The starting design is an antibody Fv, modelled against a largely helical face of the HTH-type transcriptional repressor NsrR from a Flavobacteriales bacterium. Every structure and effect on binding here is a computed prediction, not a measurement.

Target: MFSKACEYGIRAAMCLASFGRTDRRMSIREVAERTGSPEAFTAKVLRKLVEGGVVVSQRGPHGGFLISPEQARKIRISHIVDLIDGDSVYKGCGLGLDTCDARKPCPLHDQFAKVRADLRSMLEGTTLHDVVNGVPLDRIILKR

Starting design: VH: QVQLQESGPGLVAPSQSLSITCTVSGFSLKNNYMNWVRQPPGKGLEWLGMIKPKGSTYYNSALKSRLSISKDNSKSQVFLKMNSLHTDDTARYYCARLNVLQEEYWGQGTTLTVSS VL: DIVLTQSPASLSASVGETVTITCRASGNVNKLLAWYQQKQGKSPQLLVYSASSLADGVPSRFSGSGSGTQYSLKINSLQPEDFGSYYCQHLHGTPWTFGGGTKLEIK

Predicted complex (target, then binder):
Amino acid sequence: MFSKACEYGIRAAMCLASFGRTDRRMSIREVAERTGSPEAFTAKVLRKLVEGGVVVSQRGPHGGFLISPEQARKIRISHIVDLIDGDSVYKGCGLGLDTCDARKPCPLHDQFAKVRADLRSMLEGTTLHDVVNGVPLDRIILKR
Amino acid sequence: QVQLQESGPGLVAPSQSLSITCTVSGFSLKNNYMNWVRQPPGKGLEWLGMIKPKGSTYYNSALKSRLSISKDNSKSQVFLKMNSLHTDDTARYYCARLNVLQEEYWGQGTTLTVSS
Amino acid sequence: DIVLTQSPASLSASVGETVTITCRASGNVNKLLAWYQQKQGKSPQLLVYSASSLADGVPSRFSGSGSGTQYSLKINSLQPEDFGSYYCQHLHGTPWTFGGGTKLEIK
Repeated sequence: MFSKACEYGIRAAMCLASFGRTDRRMSIREVAERTGSPEAFTAKVLRKLVEGGVVVSQRGPHGGFLISPEQARKIRISHIVDLIDGDSVYKGCGLGLDTCDARKPCPLHDQFAKVRADLRSMLEGTTLHDVVNGVPLDRIILKR
Repeated sequence: QVQLQESGPGLVAPSQSLSITCTVSGFSLKNNYMNWVRQPPGKGLEWLGMIKPKGSTYYNSALKSRLSISKDNSKSQVFLKMNSLHTDDTARYYCARLNVLQEEYWGQGTTLTVSS
Repeated sequence: DIVLTQSPASLSASVGETVTITCRASGNVNKLLAWYQQKQGKSPQLLVYSASSLADGVPSRFSGSGSGTQYSLKINSLQPEDFGSYYCQHLHGTPWTFGGGTKLEIK
């Protein structure tokens, strides 16, 4: 469904939004530890999220990454997906065919189109605030 | 500071094609949504289409067959092309960053007149 | 495509009054609805996003509300600078259509 980069991007954003409720900035290492991702990979993902306006970064010894509660109310899960995966999650065939669209439909094209429309609606309708609001910090589990 | 500036031909004859360039500064196109919107004189706003961060394009359904949106991230430019112009295509054309994650910005717009 | 119907098409009110503009969607837009103000001769400016969140720098006399297919923009205590046109726009799937607009004239 999502690429690995997108999965970790969503996890990183949830992590930052959860700790942003207490105005806590996090380092790449802290995010990587909590999401179960290598530091180099986490850094790459966080850079994309900063450039896309999802995450705020501050340089220096007191810096780090932050998603404030106000920012979390703006961020939709679809924004993270658009930045990292683009439209690939909304396209393609459940049968694994390389091309599937309205002009060259696979046998299940119309049925998968409805599932993908529901997925788009859910991703577009869910903010980071919706996901992390009211969840205690010790109950946020982003590792497997 | 964020700036968006549209540049287009001003006057075009019917049946010909339109090409408008939006030049942006103050942010990276690579990670932003860019939109084209037009407004005929004295009328409302009409969304024409967008290009998403990774390059996927979406268009107004009624105009889709005549529209093409593209971008060049390295030149900080977004392009709108429209074929088979009608006098009804006379409007002010805006480019806009319509991503509420960052402050939304509109260009000043450029006027296109389609006339013989 | 989702069609947005704004009401009223035009409205006159005095400074200090409260007005409400409505936007009805032909299908559920999941609160992915924005309101714009456009003053004559100027580009549109964002007022409200996500149905009810004020954009930065927008006075608190503006408020948005609604869900599903019914949305409203309320302007309390109108000021002279509030005259102009108002547009709703949905961002729930493409196309990102606009409403037909509401002209607000200050008496």

Numbering is sequential along each chain. Antibody residues are labelled heavy or light, and all others belong to the target.

The heavy chain makes most of the contacts. CDR-H1 and CDR-H2 meet an acidic surface (Glu51, Asp82, Asp87) around Leu83, while CDR-H3 rests against Lys74, Ile75 and His79. The light chain reaches Lys74, Arg76 and Glu124. This design is our first reference, the running best on which each mutant is built and against which it is judged.

## Mutant 1

We begin with heavy Asn31Tyr + heavy Pro53Leu. The asparagine hydrogen-bonds to Glu51, and both original residues touch Leu83. If these substitutions are made, predicted binding is far poorer, so the reference stays. No reliable pose emerges, leaving no contacts to explain why.

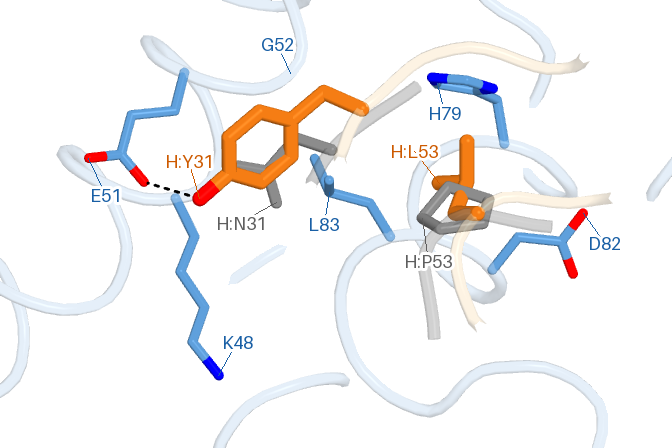
Heavy Asn31Tyr + heavy Pro53Leu near Glu51, Asp82 and Leu83, with old side chains gray, new ones orange and target residues blue. In every panel, a dashed line is a polar contact in that particular model; some don't hold up in repeat predictions, and the text doesn't count them.

## Mutant 2

Heavy Tyr33Gly + heavy Pro53Thr replaces a tyrosine hydrogen-bonded to Asp82 and the proline against Leu83. The substitutions sharply reduce predicted affinity and are dropped. The antibody cannot be placed with confidence. Losing the aromatic ring may leave a gap, but either change could be responsible.

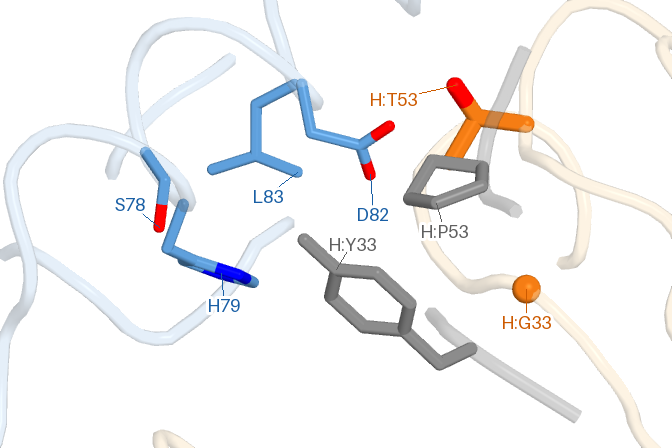
Heavy Tyr33Gly + heavy Pro53Thr with target His79, Asp82 and Leu83.

## Mutant 3

In heavy Ser56Val + light Tyr49Gln, the outgoing serine hydrogen-bonds to Asp87 and the tyrosine leans on Lys74. I'd call the pair neutral for predicted binding, and the reference stands.

Valine touches Asp87 without the hydrogen bond, and glutamine only grazes Lys74. New hydrogen bonds elsewhere, including one from heavy Tyr58 to Arg120, may offset the losses.

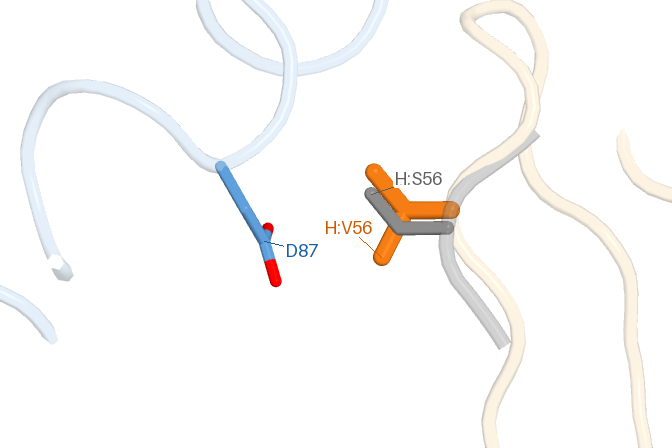
Heavy Ser56Val beside target Asp87.

## Mutant 4

Next comes heavy Asn31Tyr + light Asn30Arg. The heavy asparagine contacts Glu51 and Leu83, while the light one just brushes Arg76 and Ser121. With this pair, predicted binding improves, giving a new reference.

The tyrosine gives up the Glu51 hydrogen bond but lies across Lys48, Glu51 and Leu83, and heavy Tyr33 gains contact with His79. The arginine remains peripheral. Broader packing could help, as could positive charge near an acidic target, but we cannot separate the two.

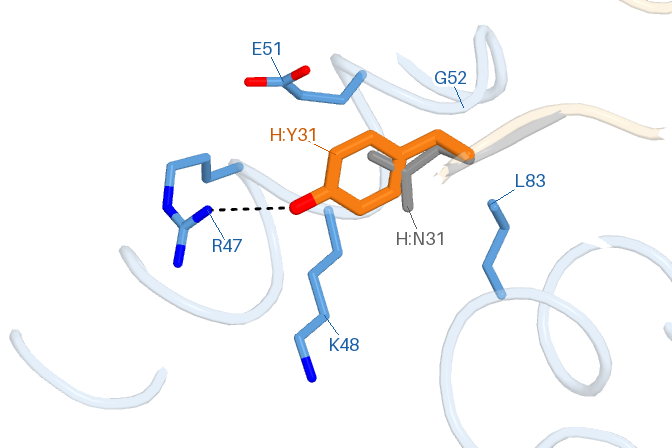
Heavy Asn31Tyr with target Lys48, Glu51 and Leu83.

## Mutant 5

Consider heavy Tyr33Ala + heavy Leu101Phe. The tyrosine touches His79 and hydrogen-bonds to Asp82, and the leucine sits against Lys74, Ile75 and His79. If both are replaced, binding is expected to be much poorer, so we keep mutant 4.

Phenylalanine preserves the leucine's contacts and adds Gly53, whereas alanine makes no lasting contact. This suggests the missing tyrosine is the main cost, although it is not changed alone.

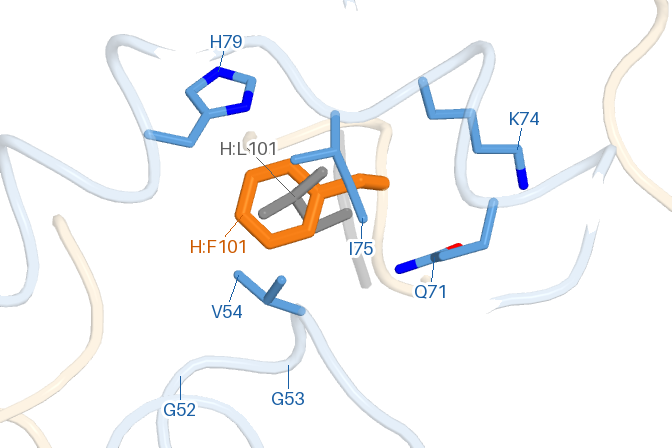
Heavy Leu101Phe with target Gly53, Lys74, Ile75 and His79.

## Mutant 6

Light Leu91Gln + light His92Gly alters CDR-L3, where the leucine has no stable target contact and the histidine touches Ser121. The substitutions enhance predicted affinity, and this becomes the reference.

Neither new residue steadily touches the target. Heavy Gln102 gains a hydrogen bond to the Glu51 backbone, while light Gly93 loses one to Glu124. These contacts do not explain the gain.

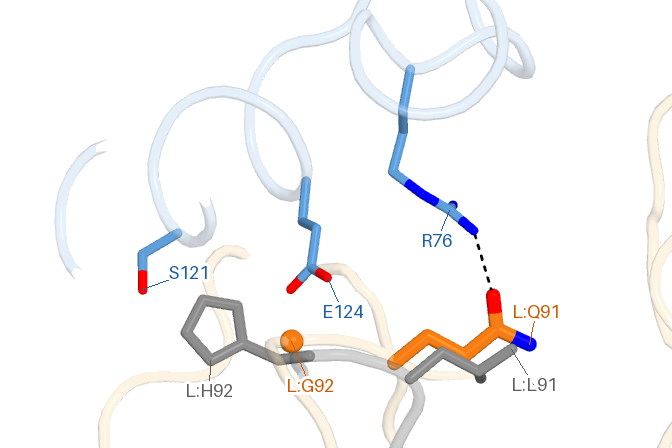
Light Leu91Gln + light His92Gly near target Arg76, Ser121 and Glu124.

## Mutant 7

Heavy Pro53Thr + heavy Ser56Leu changes the proline on Leu83 and the serine bonded to Asp87. I'd call this a loser for predicted binding by a wide margin, and mutant 6 remains the reference.

Threonine hydrogen-bonds to Asp82, but that aspartate loses its hydrogen bond with heavy Tyr33 and its salt bridge with heavy Lys52. Leucine touches Asp87 without bonding to it. The new polar contacts may come at the expense of more useful ones.

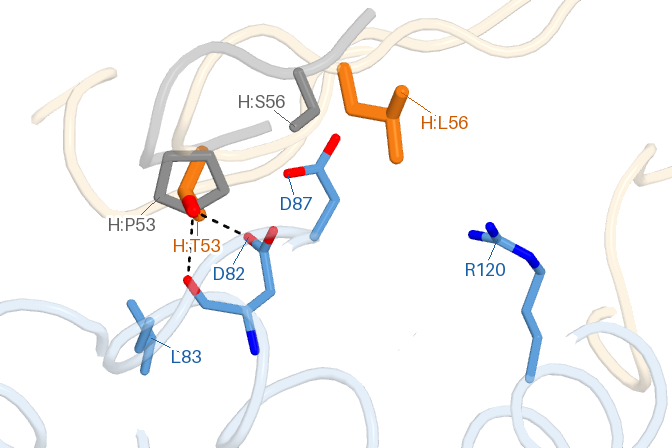
Heavy Pro53Thr + heavy Ser56Leu with target Asp82, Leu83 and Asp87.

## Mutant 8

Now take heavy Pro53Leu + light Gly93Pro. The old proline rests on Leu83, and the glycine scarcely reaches Glu124. With these substitutions, modelled binding improves, and both enter the reference.

Heavy Leu53 covers Asp82 and Leu83, and its backbone hydrogen-bonds to Asp82, plausibly because leucine has the amide hydrogen that proline lacks. Light Pro93 settles against Ser121 and Gly125. Heavy Lys52 also moves its salt bridge from Asp82 to Glu124 and escapes the like charge of Arg120. Any of these may contribute.

Notice that heavy Tyr31 and heavy Leu53 are the pair that fares badly in mutant 1. Their effect seems to depend on the light chain, which now differs.

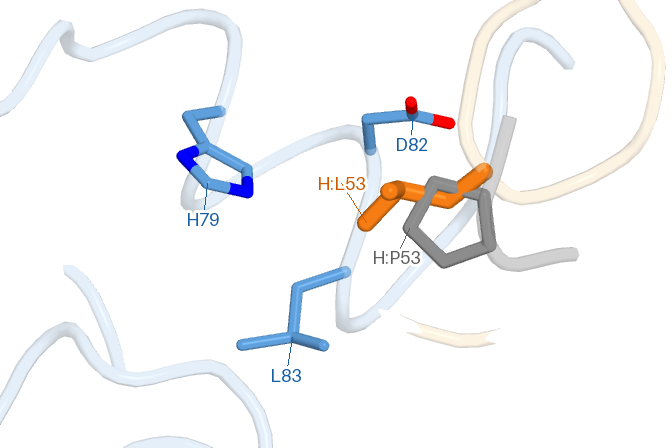
Heavy Pro53Leu with target His79, Asp82 and Leu83.

## Mutant 9

Heavy Leu101Thr + light Leu32Thr replaces two leucines, the first against Ile75 and His79, the second against Arg76 and Gly125. If this is done, predicted binding is far poorer, and the reference is unchanged.

Heavy Thr101 touches Lys74 and Ile75 but loses His79, and light Thr32 keeps only Arg76. Light-chain hydrogen bonds to Glu70 and Gly125 also disappear. Threonine is probably too short and polar for one or both sites.

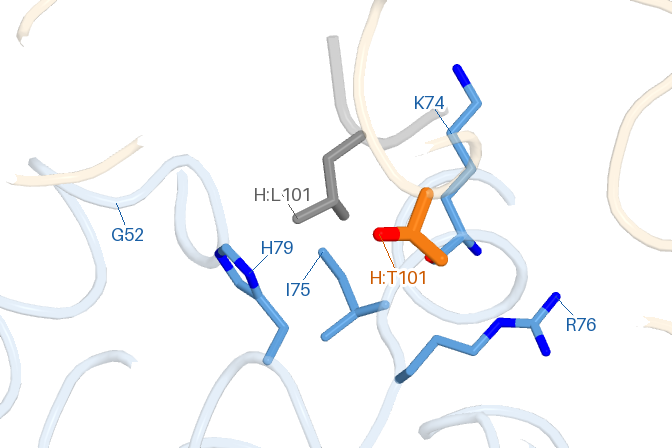
Heavy Leu101Thr with target Lys74, Ile75 and His79.

## Mutant 10

In light Val29Leu + light Pro93Asn, the valine has no consistent target contact, while the proline touches Ser121 and Gly125. The substitutions are neutral for predicted affinity and are not kept. Leucine likewise makes no steady contact, and asparagine retains Ser121, so losing Gly125 seems tolerable here.

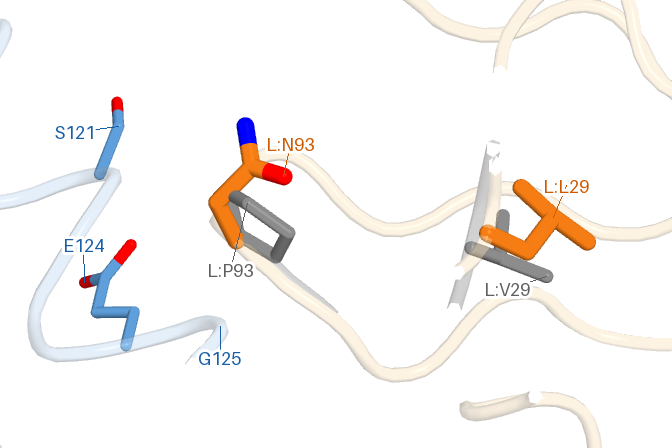
Light Val29Leu + light Pro93Asn with target Ser121, Glu124 and Gly125.

## Mutant 11

Light Pro93Asn + light Thr94Ser changes the same proline and its neighbour, which hydrogen-bonds to Arg120 and Glu124 and presses against the latter. I'd call this pair a loser for predicted binding, so mutant 8 stays.

Serine keeps the hydrogen bonds but, lacking threonine's methyl group, loses the packing against Glu124. Asparagine again loses Gly125. The adjacent losses may add up.

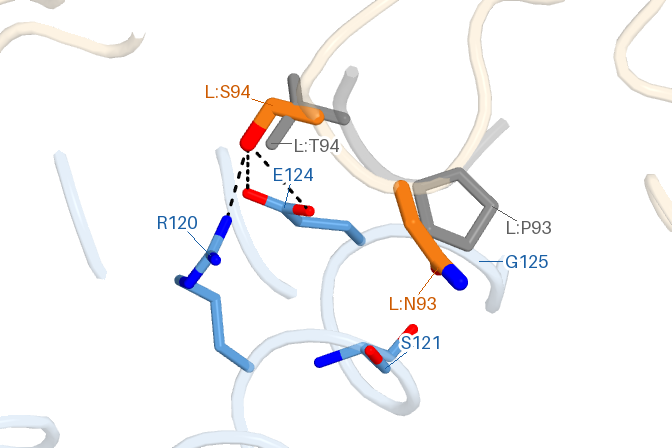
Light Pro93Asn + light Thr94Ser with target Arg120, Ser121, Glu124 and Gly125.

## Mutant 12

Heavy Val100Ala + light Pro93Asn trims a valine that skims Lys74 and again replaces the proline on Ser121 and Gly125. With this pair, predicted binding holds steady, as does the reference. Alanine still skims Lys74 and asparagine keeps Ser121, suggesting that neither original side chain is essential.

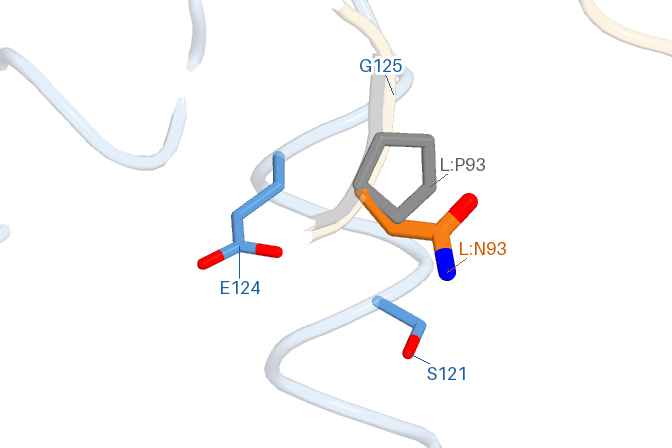
Light Pro93Asn near target Ser121, Glu124 and Gly125.

## Mutant 13

In heavy Leu53Arg + light Ser50Trp, the outgoing leucine covers Asp82 and Leu83, and the serine makes glancing contact with Arg73. If both substitutions are made, binding is expected to be far poorer, and neither is kept. There is no trustworthy pose to inspect, but either bulky side chain might crowd the interface.

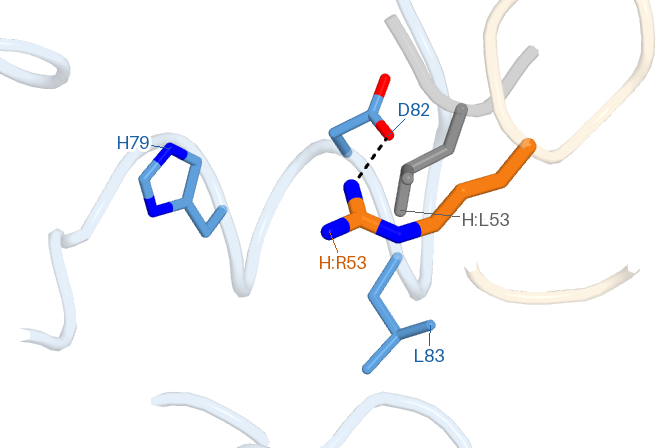
Heavy Leu53Arg with target His79, Asp82 and Leu83.

## Mutant 14

Heavy Leu53Asp + heavy Leu101Arg changes that same leucine and the one against Ile75 and His79. The substitutions greatly reduce predicted affinity, leaving the reference in place. The pose is again uncertain. Aspartate could repel Asp82, and burying either charge where a leucine sits is probably costly.

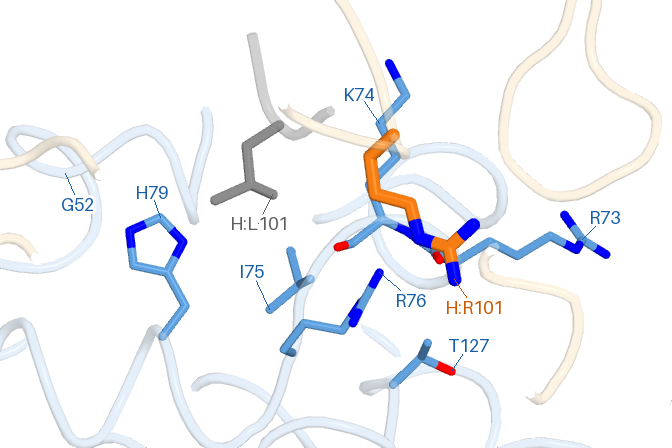
Heavy Leu101Arg laid onto the reference pose, near target Lys74, Ile75, Arg76 and His79.

## Mutant 15

Heavy Val100Ala + light Thr94Ser shortens the valine near Lys74 and the threonine bonded to Arg120 and Glu124. I'd call it neutral for predicted binding, and it is not carried forward.

Serine again keeps the hydrogen bonds, while heavy Leu101 gains contact with Gly53 and Val54. Both substitutions of mutant 11 are thus tolerated with other partners, suggesting that their combination causes that setback.

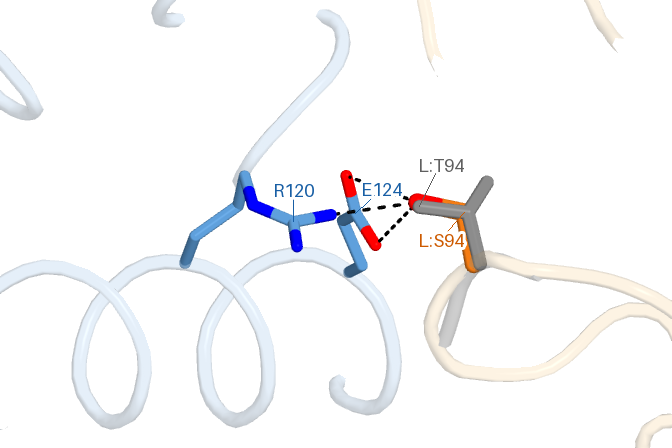
Light Thr94Ser with target Arg120 and Glu124.

## What the predictions favor

The best design is mutant 8, predicted to bind far better than the start. It carries heavy Asn31Tyr + heavy Pro53Leu + light Asn30Arg + light Leu91Gln + light His92Gly + light Gly93Pro.

Final design: VH: QVQLQESGPGLVAPSQSLSITCTVSGFSLKYNYMNWVRQPPGKGLEWLGMIKLKGSTYYNSALKSRLSISKDNSKSQVFLKMNSLHTDDTARYYCARLNVLQEEYWGQGTTLTVSS VL: DIVLTQSPASLSASVGETVTITCRASGNVRKLLAWYQQKQGKSPQLLVYSASSLADGVPSRFSGSGSGTQYSLKINSLQPEDFGSYYCQHQGPTPWTFGGGTKLEIK

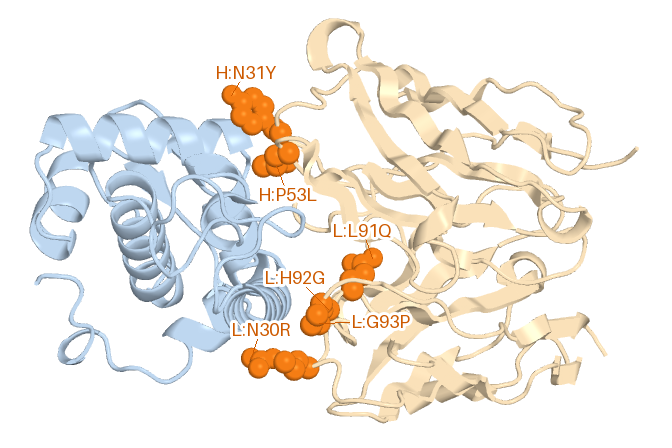
The final complex, with the target pale blue, the antibody pale orange and side chains that differ from the start as orange spheres.

On the heavy chain, the predictions favor tyrosines at 31 and 33, combining packing with hydrogen bonds to Glu51 and Asp82. They also favor nonpolar side chains such as leucine at heavy 53, against Leu83, and heavy 101, against Ile75 and His79. Positive residues complement the target's acids, with heavy Lys52 pairing with Glu124 and light Arg30 with Asp130 in the final model.

On the light chain, the favored design has leucine at 32 against Arg76, glutamine and glycine at 91 and 92, proline at 93 against Ser121 and Gly125, and a hydroxyl side chain at 94 for Arg120 and Glu124.

The predictions disfavor stripping the ring from heavy 33, putting polar or charged residues at heavy 53 or 101, and giving up packing at light 93 and 94 together. Because every substitution comes with a partner, these preferences are inferences and may shift with the surrounding sequence.